# Designing a minibinder for a Halovivax DUF7344 protein

The target is a DUF7344 domain-containing protein from Halovivax.

Target sequence: MATPIDTTEACELLSDPLRRSVLELFRDRAVWPIDELAVELVDRDGTAPSAAGSSATAERTQIELVHNHIPRLVDHGVLEWDSRSGDVVRSDGFDALDRIAELAPDDRQPTVATLTDGN

Starting binder: MSEREREDMYAEDVKSLARSGRYSEEEIRRAYAEVLEENEPDPAVRKRRFRDYMRVLRVFMAQ

Modelled complex:
Amino acid sequence: MATPIDTTEACELLSDPLRRSVLELFRDRAVWPIDELAVELVDRDGTAPSAAGSSATAERTQIELVHNHIPRLVDHGVLEWDSRSGDVVRSDGFDALDRIAELAPDDRQPTVATLTDGN
Amino acid sequence: MSEREREDMYAEDVKSLARSGRYSEEEIRRAYAEVLEENEPDPAVRKRRFRDYMRVLRVFMAQ
């Protein structure tokens, strides 16, 4: 059974929009090569929509994933890294964090924060 | 993550960037140096990791 993530740690993990997008991708597919993961994150986020320009963004995104985000998610048991294949793999702690993420109010933030959506 | 697992992941990162054919050696060098400066405060560790990363990169691209 996966160890529950501390509430403070879950909030910190979920505070980063890139980490939230990673969770969404792993909801659909349990195994991602690191380069495919980085490209898909850029494509879905739409921050660099040009055909050539998105490769530079994907380069930075991949390096940031490897050095900042995937180690944190692995350390909390959310993901695993398979050193033989170089793939990132969904692990036992994923469901617990994903359940907390589904409770978050900003799950549907296209362009503007929804904190004060009411007029 | 163990130290060995991190080192293996870093090596796979650089191989994957080089294998894509989208980036020059200089682009990869610059991007990695920037990420190291942002994420590793110990300059001795930064030098060692940069050296190791670039060694892997140059061996891979020389093939």

Every structure and binding outcome here comes from prediction, and none has been measured.

## 1. M9L and V14A

In the starting binder, the first incumbent, M9 of helix 1 rests against target V66, P71 and W81, while V14 makes no lasting contact. What impact do M9L and V14A have on binding strength?

Predicted strength increases, and this design becomes the incumbent. L9 keeps those partners and adds target I34; A14 stays uninvolved. Branched leucine may fill this hydrophobic patch better, though the replacements are not tested separately.

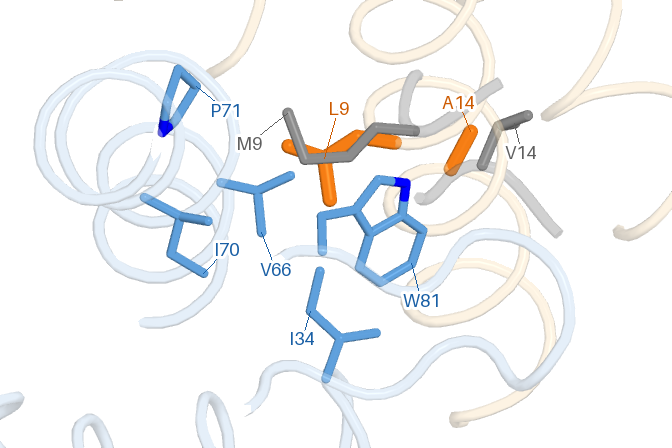
M9L and V14A near target I34, V66, I70, P71 and W81, with old side chains gray, new ones orange and target residues blue. These views use one predicted model apiece and draw its polar contacts as dashes; the text counts only contacts that most of the models share.

## 2. L9M and E27Y

Binder L9 sits in that patch, and E27 of helix 2 lies near the like-charged target E59. Does binding get worse or better with L9M and E27Y?

Much worse, most likely. Y27 removes the charge conflict and leans on target E59, but M9 loses target I34. This fits a preference for leucine, although the tyrosine may share the blame.

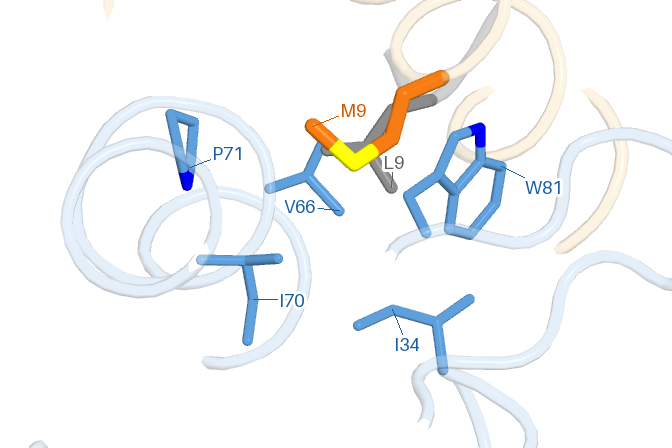
L9M beside target I34, V66, I70, P71 and W81.

## 3. R22V, A31Y and V35R

Binder loop residue R22 grazes target V39. On helix 2, A31 meets target R60, and V35 meets target I63 and E64. After R22V, A31Y and V35R, how well does the binder bind?

Probably far less well, and no reliable pose emerges. Larger side chains may crowd the helix 2 face, with arginine also bringing positive charge near target R60.

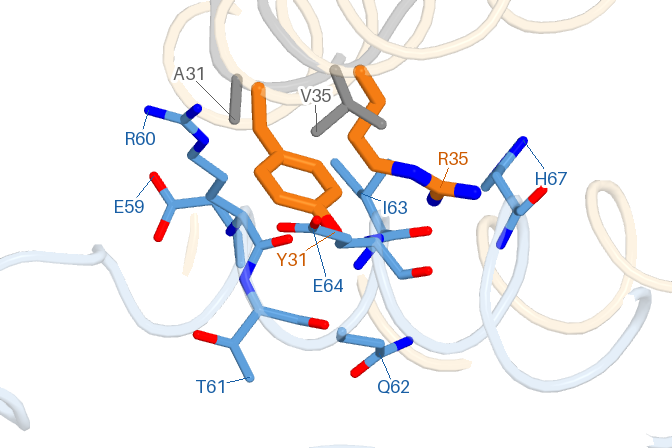
V35R and A31Y laid onto the incumbent's pose, near target R60, I63 and E64.

## 4. E5Y and Y10T

On binder helix 1, E5 brushes target W81 and Y10 lies against target H67. What do E5Y and Y10T do to binding strength?

Predicted strength falls sharply. Y5 gains target V74 and a hydrogen bond to the W81 backbone. T10 still reaches target H67, but binder Y53 no longer does. Losing the ring at position 10 may outweigh the gains.

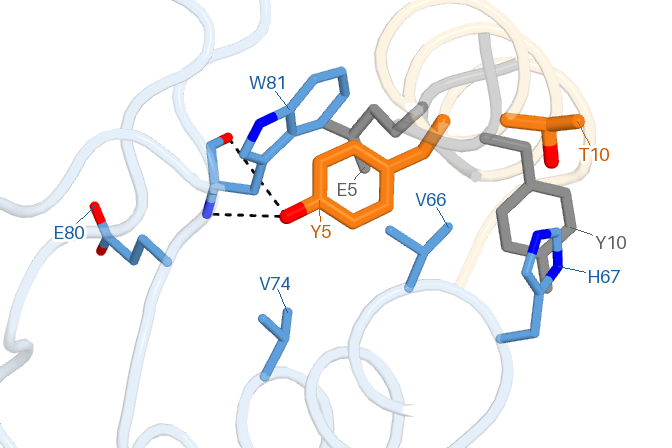
E5Y and Y10T among target V66, H67, V74 and W81.

## 5. E5V and E12L

Binder E12 rests on target W81, which E5 only skims. Is binding worse or better with E5V and E12L?

Far worse, most likely, with no dependable pose. Hydrophobic residues might seem suited to tryptophan, but these glutamates may help keep helix 1 folded and solvated.

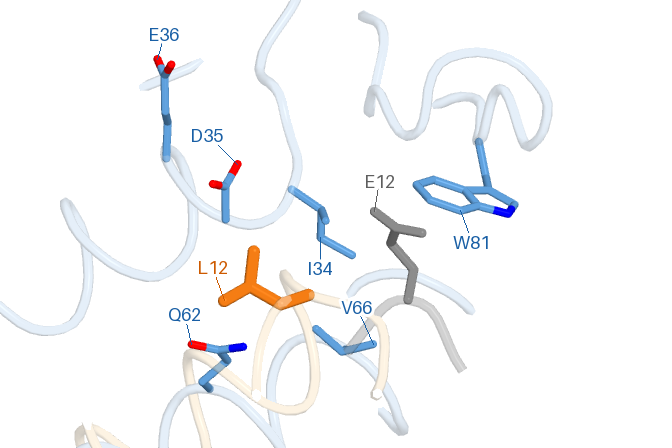
E12L laid onto the incumbent's pose, near target I34, V66 and W81.

## 6. E27Q and Y32F

Binder E27 still faces target E59, while Y32 of helix 2 contacts target I63 and H67. How well does the binder bind after E27Q and Y32F?

Probably better than before, making this the incumbent. Q27 just brushes target E59, F32 keeps the tyrosine's partners, and binder R49 gains a hydrogen bond to target H67. Relieving repulsion or shedding a hydroxyl could each help.

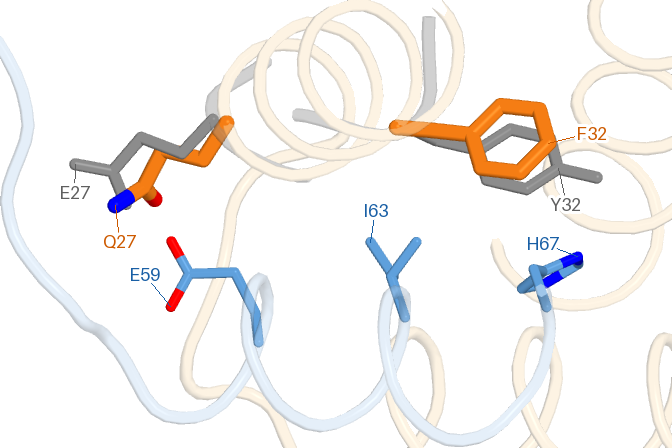
Y32F and E27Q beside target E59, I63 and H67.

## 7. R6K, D13S and F32L

On binder helix 1, R6 forms a salt bridge with target D75, and D13 hydrogen-bonds to target Q62 and H67 while touching V66. Binder F32 meets target I63 and H67. What is the impact of R6K, D13S and F32L?

Predicted binding strengthens, and this design takes over as incumbent. K6 loses the salt bridge. S13 hydrogen-bonds to target Q62 through backbone and side chain, and L32 keeps only target I63. Binder L9 now reaches target I70, and binder L36 reaches H67. Smaller side chains may let the helices settle more snugly.

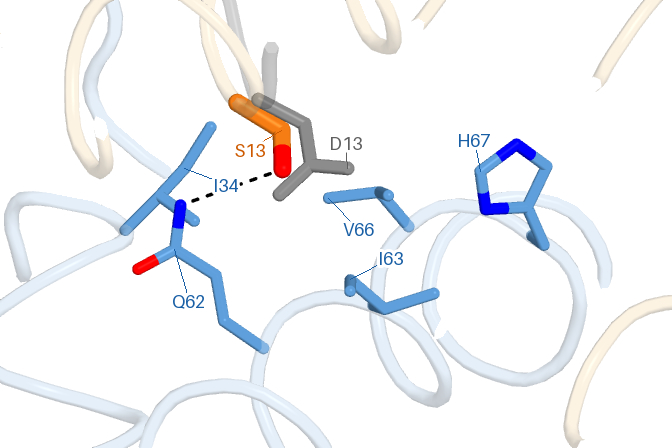
D13S near target Q62, I63, V66 and H67.

## 8. E5A, Y23W and V35Y

Binder E5 skims target W81, loop residue Y23 contacts target E59, and V35 lies against target R60, I63 and E64. Do E5A, Y23W and V35Y make binding worse or better?

Worse, most likely. A5 loses contact, W23 adds target A58, Q62 and a hydrogen bond to E59, and Y35 adds target H67. However, the pose shifts and binder M1 leaves target P71, V74 and D75. The added bulk may pry that end loose.

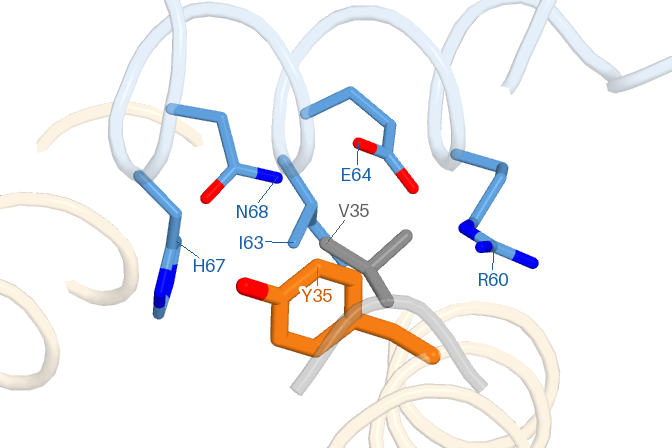
V35Y against target R60, I63, E64 and H67.

## 9. M1L and L32F

Binder M1 covers target P71 and V74, its backbone hydrogen-bonding to D75. Binder L32 touches target I63. After M1L and L32F, how well does the binder bind?

Probably much less well. L1 keeps the methionine's contacts. F32 regains target H67, while binder L36 loses it and binder L9 loses target I70. This reverses gains from design 7, suggesting that leucine fits position 32 better, though M1L may contribute.

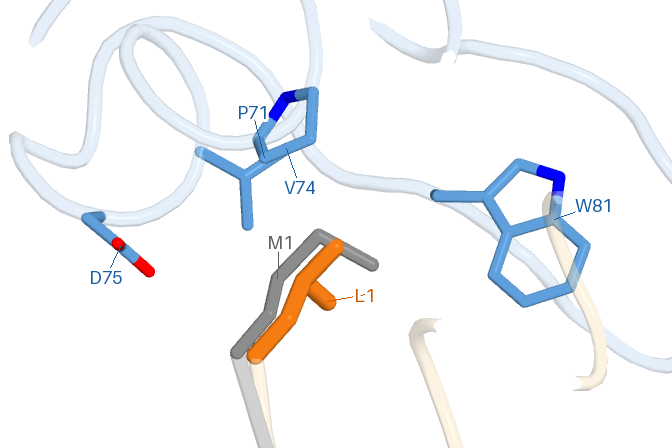
M1L beside target P71, V74, D75 and W81.

## 10. L9A and L36M

Binder L9 nestles among target V66, I70, P71 and W81, and L36 of helix 2 touches target H67. How do L9A and L36M affect binding strength?

Predicted strength drops steeply. M36 keeps its partner, but A9 reaches only target W81. Alanine is probably too short to fill the hydrophobic patch.

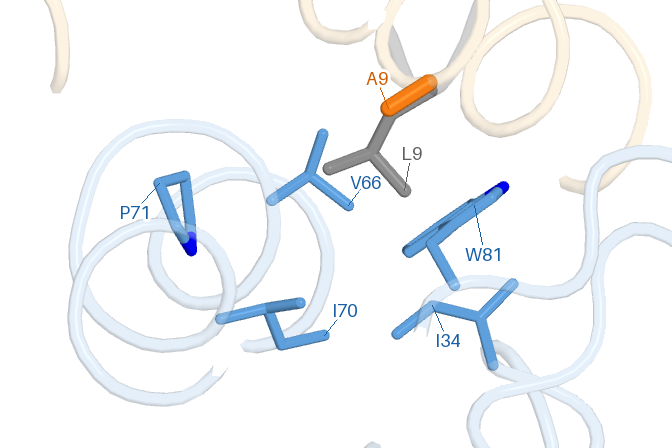
L9A facing target I34, V66, I70, P71 and W81.

## 11. Y10I, L36G and Y53F

Binder Y10, L36 and helix 3 residue Y53 all meet target H67, and Y10 also touches target V66. Is binding worse or better with Y10I, L36G and Y53F?

Much worse, most likely. I10 keeps only target H67, G36 loses contact, and F53 moves to target I63. Packing around the histidine thins, and glycine may also destabilize helix 2.

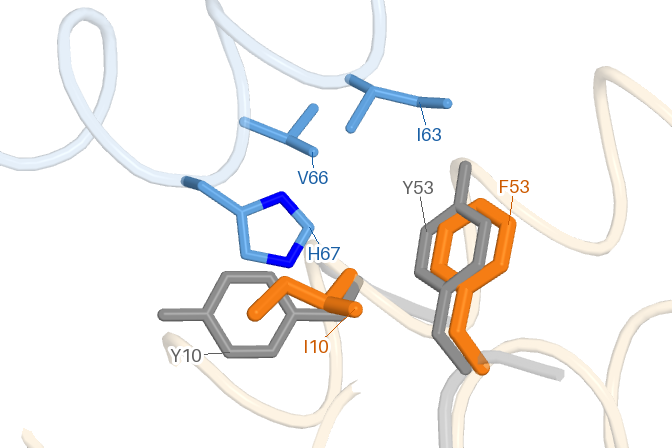
Y10I and Y53F near target I63, V66 and H67.

## 12. Y10F and R22L

Binder Y10 spans target V66 and H67, while R22 grazes target V39. How well does the binder bind after Y10F and R22L?

Probably about as well as before, so the incumbent stays. F10 keeps the same partners and L22 makes no lasting contact. The tyrosine's hydroxyl appears dispensable.

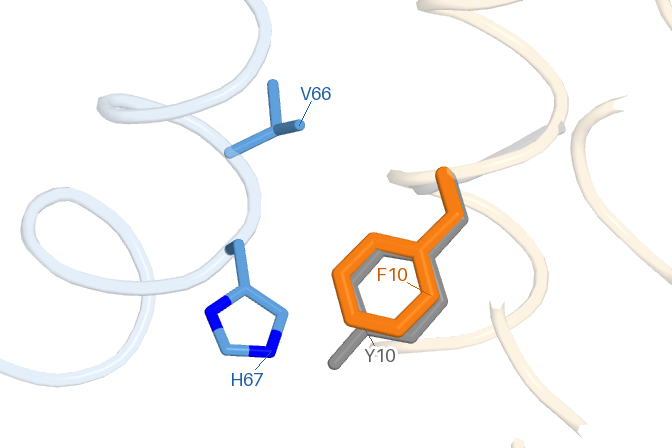
Y10F against target V66 and H67.

## 13. D8L, Y10H and S13N

On binder helix 1, D8 touches target W81, Y10 covers target V66 and H67, and S13 hydrogen-bonds to target Q62. What impact do D8L, Y10H and S13N have?

Predicted strength is essentially unaffected, and the incumbent remains. L8 moves to target S83, and N13 touches only target V66. H10 keeps its packing and hydrogen-bonds to target H67 and the V66 backbone, perhaps offsetting the lost bonds to Q62. Another flat ring seems acceptable at position 10.

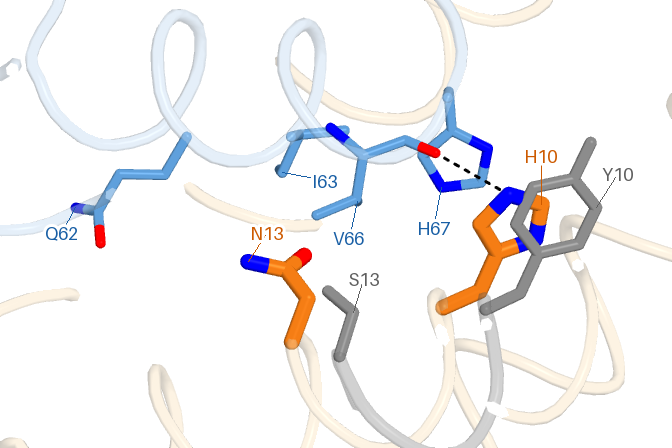
Y10H and S13N near target Q62, I63, V66 and H67.

## 14. L36M and E38D

Binder L36 touches target H67. On the same helix, E38 forms a salt bridge with target R60 but sits near the like-charged E64. Do L36M and E38D make binding worse or better?

Most likely neither, and they are not kept. M36 retains target H67, while the shorter D38 loses both attraction and repulsion, which may cancel. The tolerance of L36M points to L9A as the problem in design 10.

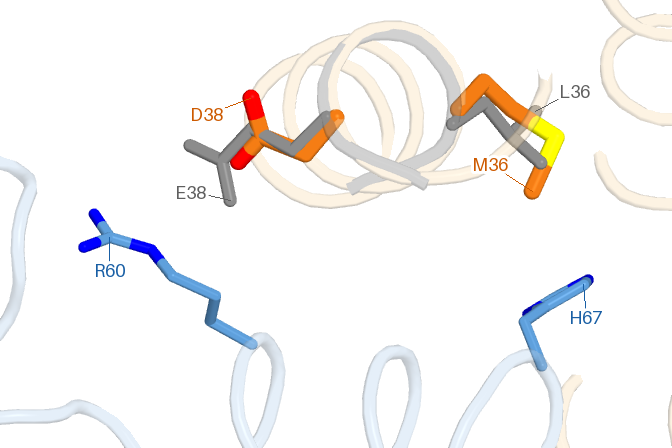
E38D and L36M beside target R60 and H67.

## 15. D8N, S16Q and L36R

Binder D8 rests on target W81, S16 of helix 1 brushes target D35 and Q62, and L36 meets target H67. After D8N, S16Q and L36R, how well does the binder bind?

Probably far less well, with no trustworthy pose. Arginine may disrupt the packing around target H67, or glutamine may crowd the interface; the cause remains open.

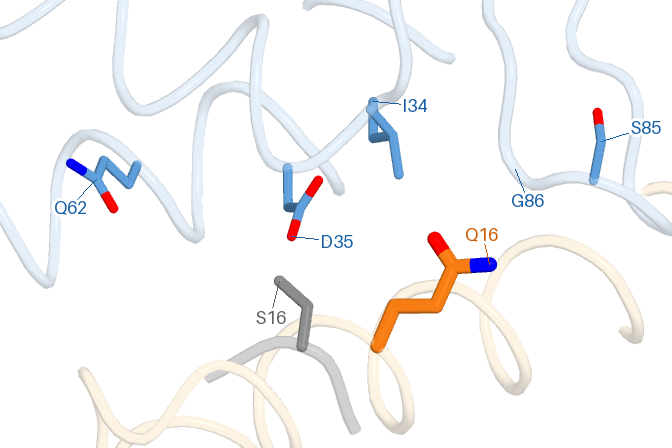
S16Q near target I34, D35, Q62, S85 and G86.

## 16. V35I and E38D

Binder V35 lies against target R60, I63 and E64, and E38 pairs with that R60. What do V35I and E38D do to binding strength?

Predicted strength decreases greatly. I35 trades target R60 for H67, and D38 hardly reaches R60. Because E38D was tolerated in design 14, isoleucine is the likelier cause, suggesting little room at position 35.

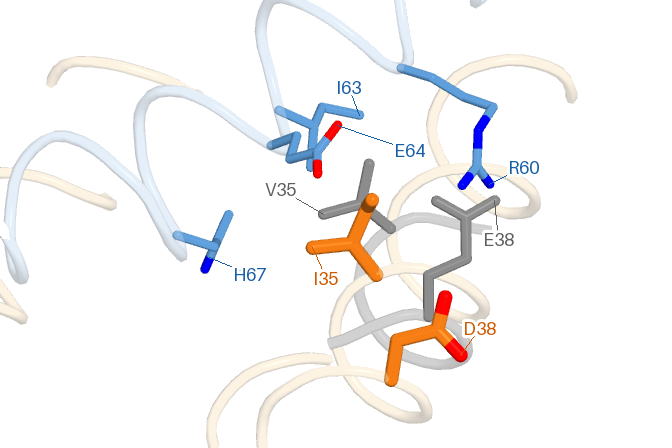
V35I and E38D near target R60, I63, E64 and H67.

## 17. R22A, E34D and N39Q

Binder R22 grazes target V39. On helix 2, E34 forms a salt bridge with target R60, and N39 hydrogen-bonds to target N68. Is binding worse or better with R22A, E34D and N39Q?

Far worse, most likely, and no convincing pose forms. The helix 2 replacements preserve chemistry but change length, which may misalign these polar pairs.

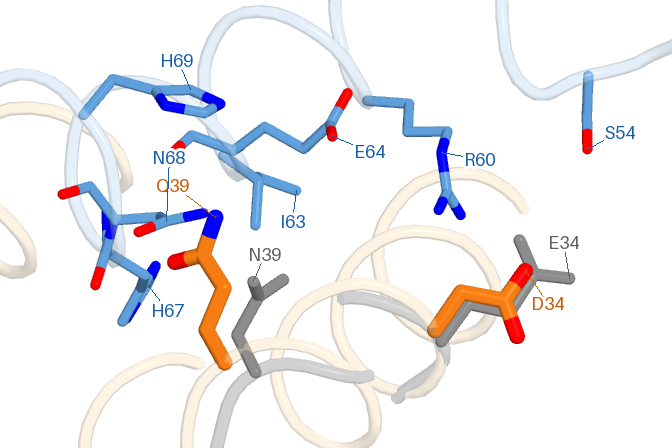
N39Q and E34D laid onto the incumbent's pose, near target R60 and N68.

## 18. E5M and S13H

Binder E5 skims target W81, while S13 hydrogen-bonds to target Q62 and touches V66. How well does the binder bind after E5M and S13H?

Probably about as well as before, leaving the incumbent in place. M5 remains peripheral. H13 keeps a hydrogen bond to target Q62 and adds I63, while binder L17 loses target E59. These gains and losses may balance.

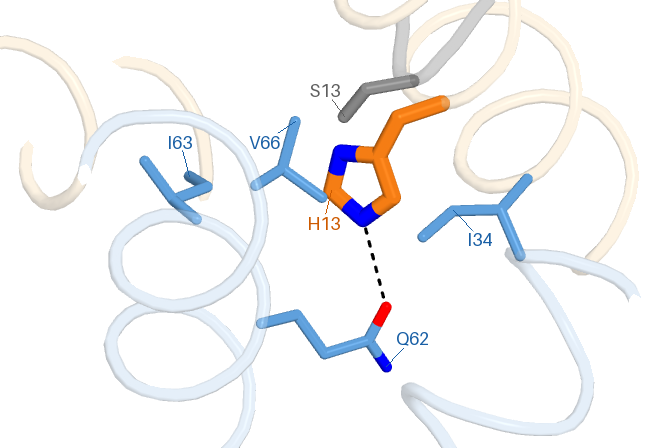
S13H beside target I34, Q62, I63 and V66.

## What this target wants

The best overall is design 7, which carries R6K, M9L, D13S, V14A, E27Q and Y32L and is predicted to bind far better than the start.

Final binder: MSEREKEDLYAESAKSLARSGRYSEEQIRRALAEVLEENEPDPAVRKRRFRDYMRVLRVFMAQ

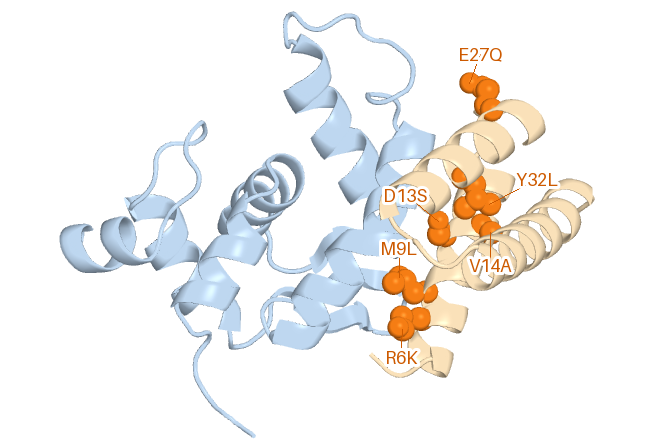
The final complex, with the target pale blue, the binder pale orange and side chains that differ from the start as orange spheres.

Most replacements come in groups, so individual preferences are inferences. On binder helix 1, the predictions favor leucine at 9 for the target's V66, I70, P71 and W81 patch, an aromatic ring at 10 against target H67, and a polar residue at 13 near target Q62. The best design also keeps M1 over target P71 and V74, D8 and E12 on target W81, and L17 and Y23 against target E59.

On helix 2, they favor a neutral glutamine at 27 and compact side chains along target R60 and I63: alanine at 31, leucine at 32 and valine at 35. Leucine or methionine at 36 joins binder Y53 at target H67. Binder E34 and N39 appear worth keeping for target R60 and N68, whereas the salt bridges from binder positions 6 and 38 seem expendable.

The predictions argue against shrinking position 9, removing the ring at 10, enlarging 31, 32 or 35, and placing glycine or arginine at 36. Extra contacts alone do not ensure better predicted binding, especially when they displace the binder elsewhere.